# Substitutions in a minibinder against a contact-dependent growth inhibition immunity protein

The target is a contact-dependent growth inhibition system immunity protein from Pseudomonadota.

Target sequence: MPSSKAELSQFFGAYFHQDWVDEHSSWEQVAEHYAKDSGPLLTRLVASAVAKLSEAPISEKELSAQVQALGCYYWPGTDEGYRSWLRELAAHMLVLAANHSLQSLRP

Starting binder sequence: GARAAALRLLSLSAEEFARLDDEEAAELFDEILRAFSPEQAERFFAELDETFFQDEDTREAMKAEGEEAEEEIRELFEKYRRKLWRRARA

Backbone model:
């Protein structure tokens, strides 16, 4: 069974890498790119892992350190903003996956 | 409409799906069956099954809500799948 830490490290390291702003103007666009590349099932899997991380019983300081250690170069504007951002990211990715699934239902 | 109902259902987290109100779920399923072709509805229910009922996180969330809650959601889903099957044969 794949580790959610490994899934998150691949996601953050590949899509929120140090030069991500050269490719996208917002974290929402990064997530949209991931969903397009990966399809709905992987996108939901990552969204679930992100949601679980956002609810981890750790301080904002510990959470920011963990997200950065996973390879994430996105900064939510404050070091205390990672939990809120991760919740938004997870919710957005669930919607992206759902939209992707609905595209397969075209007549 | 039916697309909005489908989007609402498919965008739920595992925990949200496990807590889904039976009356709300029935309304959403009714909207989908009314507007989707039998083929579209069948594919939608297959997608819903793979997204939630085959998903380990969702199974865990349903267990946390209790066996009665899990059985109620499953029975509702099967009720609508049977409704779809009868419609497709007509």
């Amino acid at each position: 069974m794949p580790s959610s830490k490994a899934e998150l490290s691949q996601f953050f390291g590949a899509y929120f890498h140090q030069d991500w702003v050269d490719e996208h103007s917002s974290w929402e666009q990064v997530a949209e790119h991931y969903a397009k590349d990966s399809g709905p099932l992987l996108t939901r899997l990552v969204a679930s892992a992100v949601a679980k991380l956002s609810e981890a019983p750790i301080s904002e300081k510990e959470l920011s350190a963990q997200v950065q250690a996973l390879g994430c170069y996105y900064w939510p504007g404050t070091d205390e903003g990672y939990r809120s951002w991760l919740r938004e990211l997870a919710a957005h990715m669930l919607v992206l996956a759902a939209n992707h699934s609905l595209q397969s239902l075209r007549p | 409409g039916a697309r909005a109902a489908a989007l609402r259902l498919l965008s739920l987290s595992a925990e949200e799906f496990a807590r889904l109100d039976d009356e709300e779920a029935a309304e959403l399923f009714d909207e989908i069956l009314r507007a989707f072709s039998p083929e579209q509805a069948e594919r939608f229910f297959a997608e819903l099954d793979e997204t939630f009922f085959q998903d380990e996180d969702t199974r865990e969330a349903m267990k946390a809500e209790g066996e009665e809650a899990e059985e109620e959601i499953r029975e509702l889903f099967e009720k609508y799948r049977r409704k779809l099957w009868r419609r497709a044969r007509a």

The complexes described here are computed models, and every binding outcome is a prediction rather than a measurement.

1. Glu50Gln replaces an acid with its amide in binder helix 4, where the glutamate lies against target Leu41. The modelled interface improves over the starting design, and this mutant becomes the template for further substitutions. Gln50 keeps the Leu41 contact, so the gain probably comes from removing a charge beside a hydrophobic side chain while preserving shape.

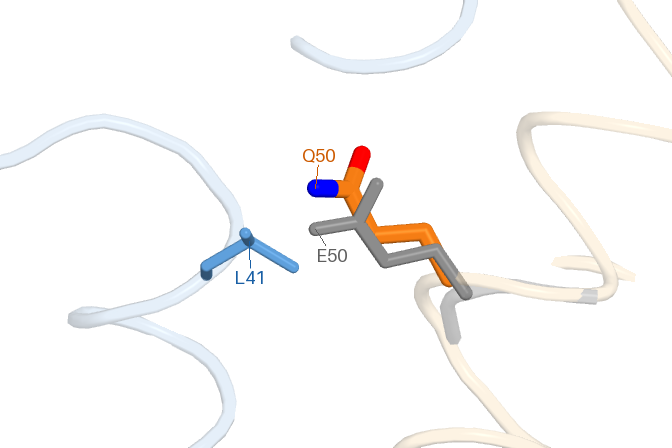
Glu50Gln beside target Leu41, with the old side chain in gray, the new one in orange and the target in blue. The close-ups each come from a single predicted structure, whose polar contacts are dashed; some don't hold up in repeat predictions, and the text doesn't count them.

2. Leu7Phe puts an aromatic ring in binder helix 1, where the leucine nestles against target Ala98, Asn99 and Leu102. Predicted affinity is far lower, and Leu7 stays. The mutant cannot be placed reliably on the target; the larger, rigid ring may not fit where the two helices meet.

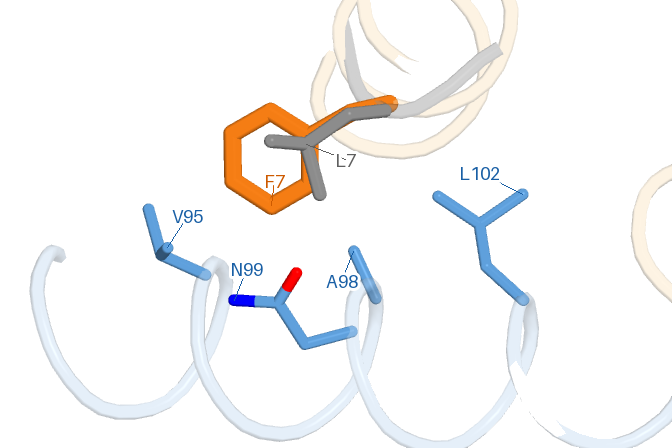
Leu7Phe superposed on the template, with target Val95, Ala98, Asn99 and Leu102.

3. Thr51Ile changes a helix 4 residue that rests on target Arg44. This mutant is expected to be a much weaker binder and is set aside. No dependable complex emerges. Both side chains are beta-branched, which points to the added bulk or the loss of a hydroxyl next to the charged arginine.

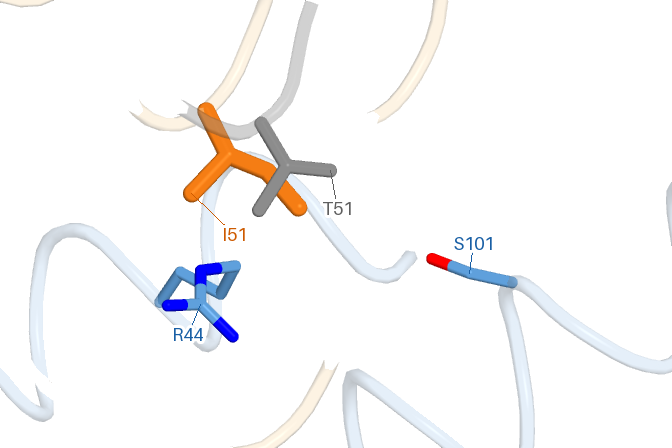
Thr51Ile with target Arg44 and Ser101.

4. Phe52Tyr adds a hydroxyl to the neighbouring binder residue, which also contacts target Arg44. The substitution is predicted to be deleterious, so the template keeps Phe52. The tyrosine still meets Arg44, but binder Asp57 loses its hydrogen bond to target Ser48 and its salt bridge to target Lys52. Accommodating the hydroxyl may shift binder helix 5, which carries Asp57.

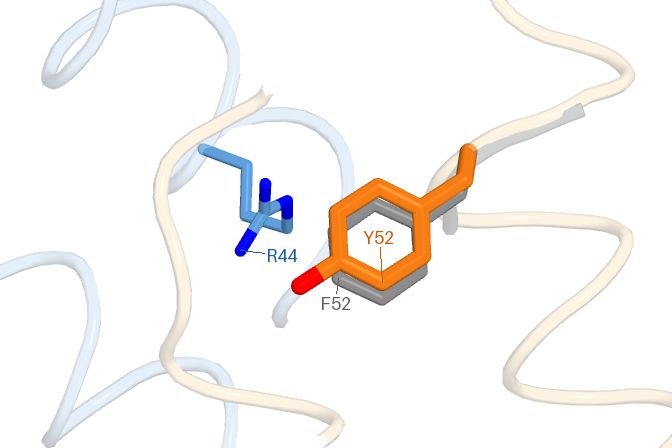
Phe52Tyr beside target Arg44.

5. Arg3Trp falls near the start of binder helix 1, where the template's arginine hydrogen-bonds to target Asn99 and leans on Leu102. Predicted affinity is much higher, and this mutant, which also carries Gln50, is the new template. Trp3 gives up the hydrogen bond but spreads across target Leu102, Leu105 and Arg106. Binder Phe44 now reaches Leu102, and the hydrogen bond from binder Arg43 moves from the backbone of target Arg106 to that of Ser104. The broad indole probably buries the leucines better than arginine does and helps its neighbours settle around them.

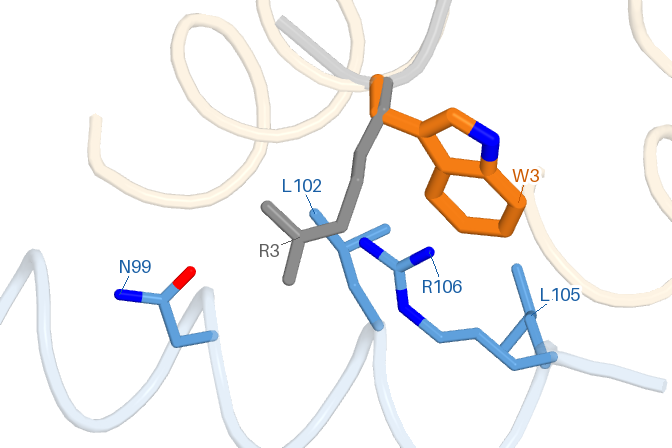
Arg3Trp with target Asn99, Leu102, Leu105 and Arg106.

6. Gln40Thr shortens a helix 4 side chain that only grazes target Leu105 and Pro107. The modelled interface deteriorates sharply, and Gln40 is retained. The binding mode becomes uncertain, which such light contacts do not explain. One possibility is that beta-branched threonine unsettles the binder's helix.

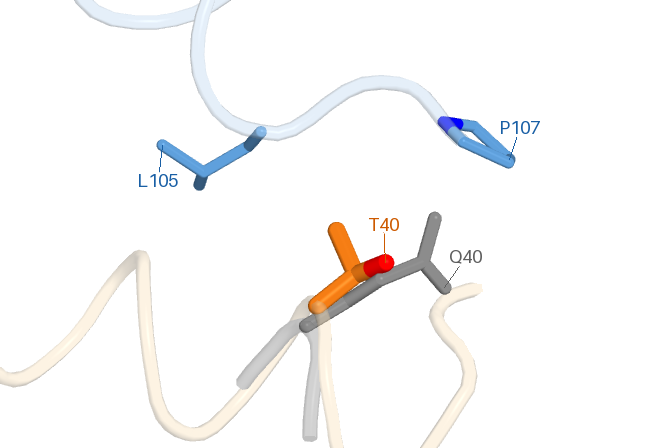
Gln40Thr overlaid on the template, near target Leu105 and Pro107.

7. Ala6Thr enlarges a helix 1 residue that sits against target Leu102. It is predicted to be strongly deleterious and is not carried forward. The model gives no trustworthy arrangement of the two chains. Binder Trp3, Leu7, Leu10 and Phe44 also surround that leucine, so there may be little room for a branched side chain.

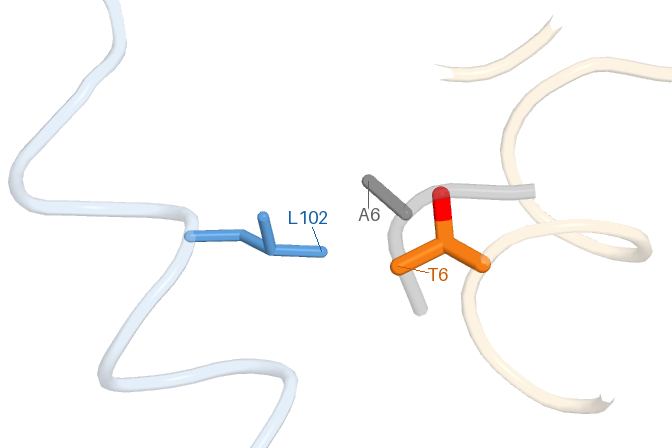
Ala6Thr superposed on the template, beside target Leu102.

8. Ala6Met places a long, flexible, nonpolar side chain at the same contact with target Leu102. Predicted affinity is far lower, leaving alanine in the template. Again the binder has no well-defined position. Since polar threonine and unbranched, helix-friendly methionine fare alike, size is the likeliest constraint.

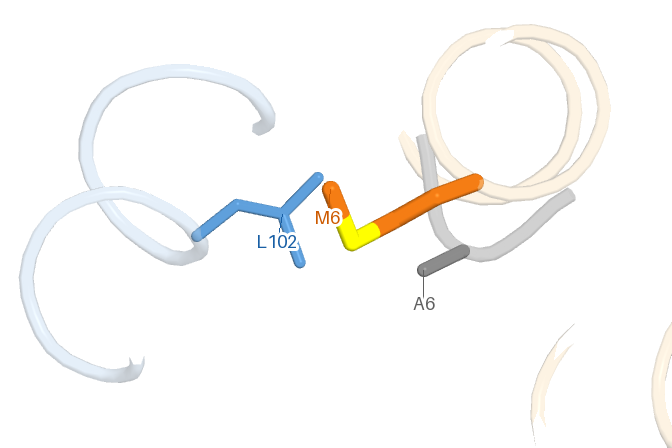
Ala6Met overlaid on the template, beside target Leu102.

9. Asp57Glu lengthens the helix 5 acid that hydrogen-bonds to target Ser48 and forms a salt bridge with Lys52. The substitution is predicted to be about neutral, and the template keeps Asp57. Glutamate makes the same interactions, suggesting that this site accommodates a carboxylate at either length.

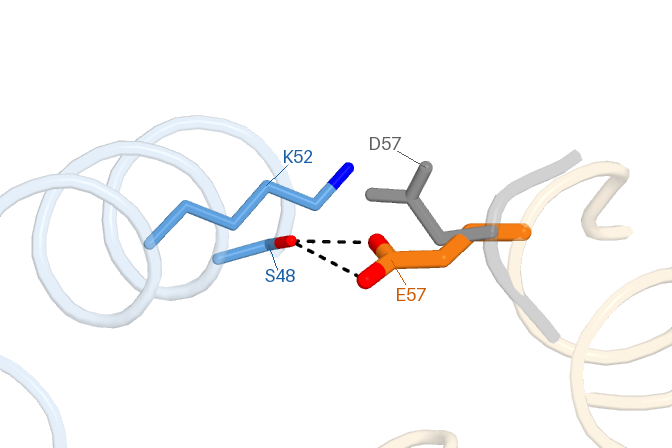
Asp57Glu with target Ser48 and Lys52.

10. Gln50Ile puts a hydrophobic side chain where the binder's glutamine touches target Leu41. The mutant is expected to be a far weaker binder, so Gln50 remains. No reliable complex is obtained, although isoleucine might seem a natural partner for leucine. Lack of charge is apparently not enough here; glutamine's unbranched reach or polar tip may matter too.

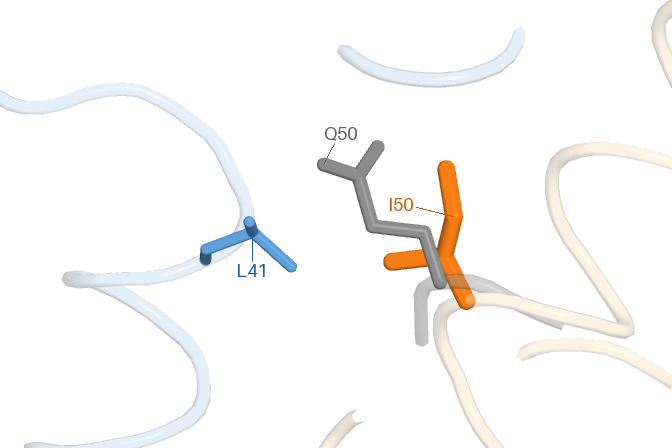
Gln50Ile superposed on the template, beside target Leu41.

11. Trp3Leu substitutes a smaller hydrophobic group for the indole covering target Leu102, Leu105 and Arg106. The modelled interface deteriorates greatly, and Trp3 stays. The mutant's placement is too uncertain to assign contacts. Leucine probably cannot span the same patch, implying that tryptophan contributes size and a flat face as well as hydrophobicity.

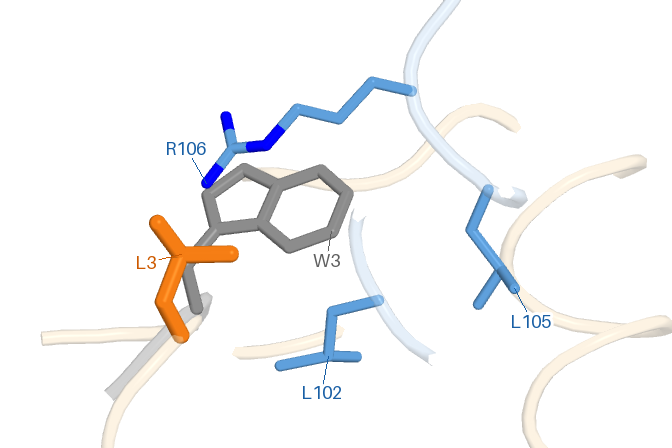
Trp3Leu overlaid on the template, with target Leu102, Leu105 and Arg106.

12. Phe36Leu alters a binder loop residue that makes only glancing contact with target Leu105. Predicted affinity is much lower, and the template is unchanged. The chains find no convincing fit. The direct contact is too slight to account for this, though the ring may support the binder's own fold.

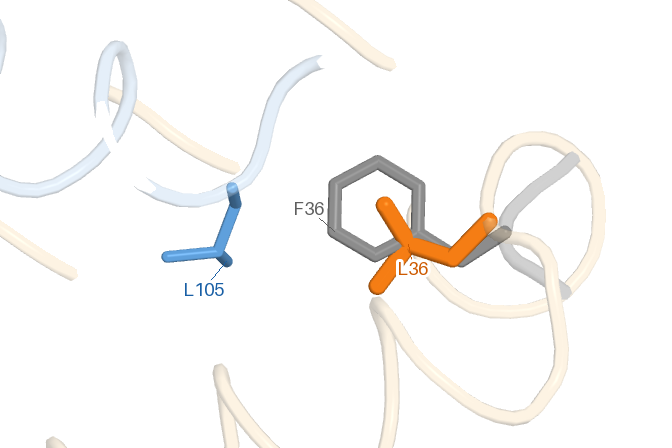
Phe36Leu superposed on the template, near target Leu105.

13. Arg43Ile replaces the helix 4 arginine that hydrogen-bonds to the backbone of target Ser104 and lies along Leu105. The substitution is predicted to be highly deleterious and is dropped. Its binding geometry is unresolved. Isoleucine offers nonpolar surface for the leucine, but its side chain cannot donate a hydrogen bond, which may be the critical loss.

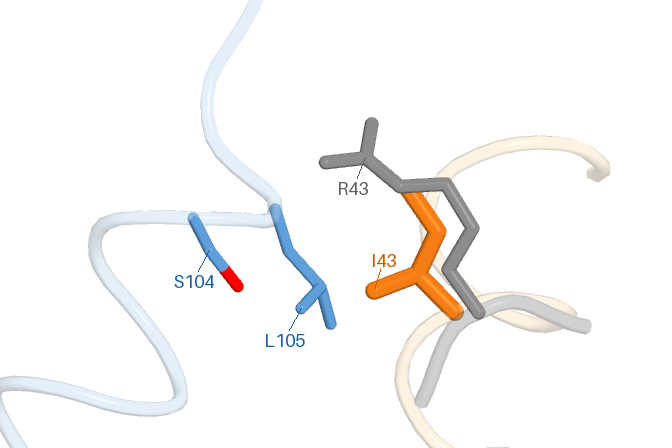
Arg43Ile overlaid on the template, with target Ser104 and Leu105.

14. Arg43Gln puts a neutral amide in place of the same arginine, next to target Ser104 and Leu105. A much weaker binder is expected, and Arg43 is kept. This mutant also lacks a credible docked position. Glutamine can donate hydrogen bonds, so the two substitutions together suggest a need for arginine's length or its charged guanidinium group.

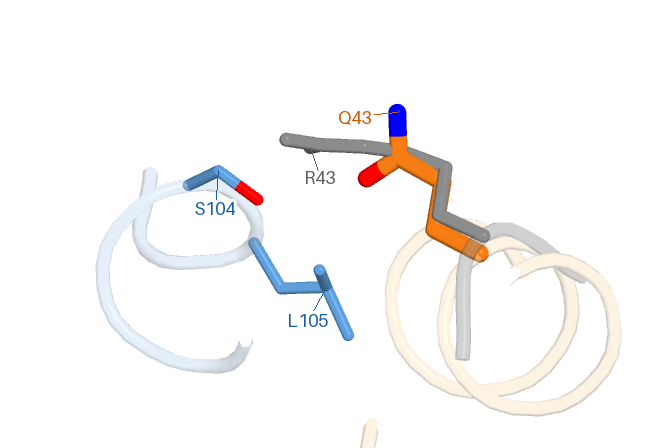
Arg43Gln superposed on the template, with target Ser104 and Leu105.

15. Gln40Leu makes the binder position that brushes target Leu105 and Pro107 nonpolar. Predicted affinity is far lower, so the glutamine stays. The model does not settle on a reliable complex. Leucine favors helices, so poor helix propensity cannot explain both this and the threonine mutant. The amide itself may matter, though the contacts do not show why.

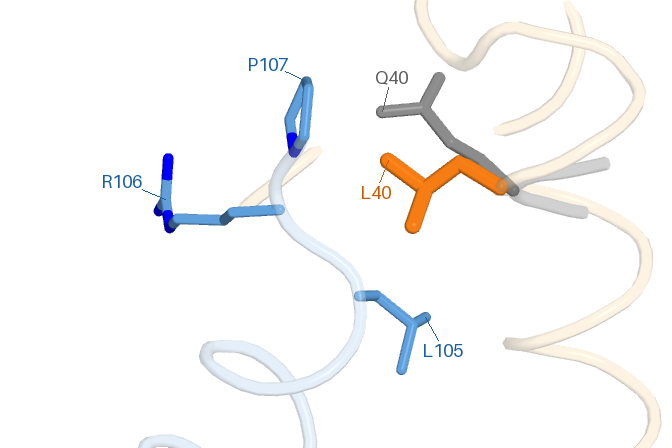
Gln40Leu overlaid on the template, with target Leu105, Arg106 and Pro107.

16. Phe52Glu exchanges the binder ring lying against target Arg44 for an acid. The modelled interface deteriorates severely, and Phe52 is retained. A salt bridge is conceivable on paper, but no dependable binding mode appears. Taken with the tyrosine mutant, this suggests that the position prefers a wholly nonpolar ring against the arginine.

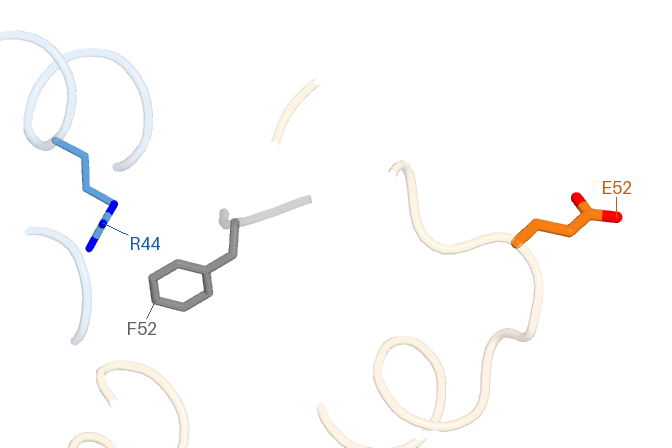
Phe52Glu superposed on the template, beside target Arg44.

The best design overall is Arg3Trp+Glu50Gln, which has a confidently modelled interface and much higher predicted affinity than the starting binder.

Its sequence is: GAWAAALRLLSLSAEEFARLDDEEAAELFDEILRAFSPEQAERFFAELDQTFFQDEDTREAMKAEGEEAEEEIRELFEKYRRKLWRRARA

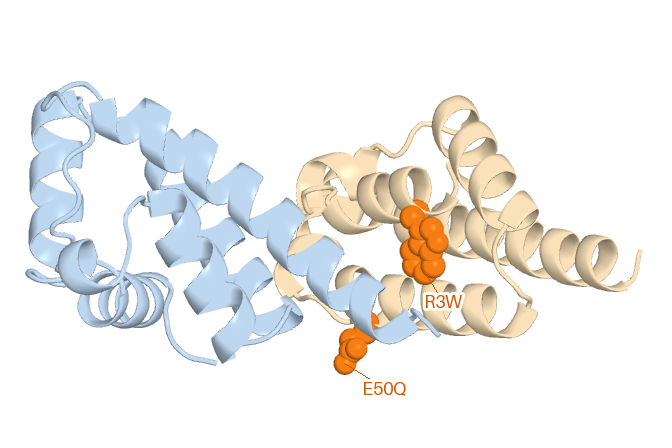
The whole final complex, with the target in pale blue, the binder in pale orange and the Arg3Trp+Glu50Gln side chains as orange spheres.

The predictions favor a binder that wraps the target's C-terminal helix, particularly Leu102 and Leu105, in closely fitted nonpolar side chains. That means a broad tryptophan at binder position 3, a small alanine at 6 and leucine at 7, alongside Leu10 and Phe44, which are untested. Arginine is preferred at binder position 43, where it reaches the backbone of target Ser104.

Around target Leu41 and Arg44, the models favor a neutral glutamine at binder position 50, threonine at 51 and phenylalanine at 52, while the backbone of binder Leu10 and Leu12 hydrogen-bonds to Arg44. Either acid at binder position 57 serves target Ser48 and Lys52.

The predictions argue against extra bulk at binder positions 6 and 7, shorter side chains at 3 and 43, isoleucine at 50 or 51, and polar groups at 52. They also favor keeping binder Phe36 and Gln40, whose faint contact with the target does not make them free to change.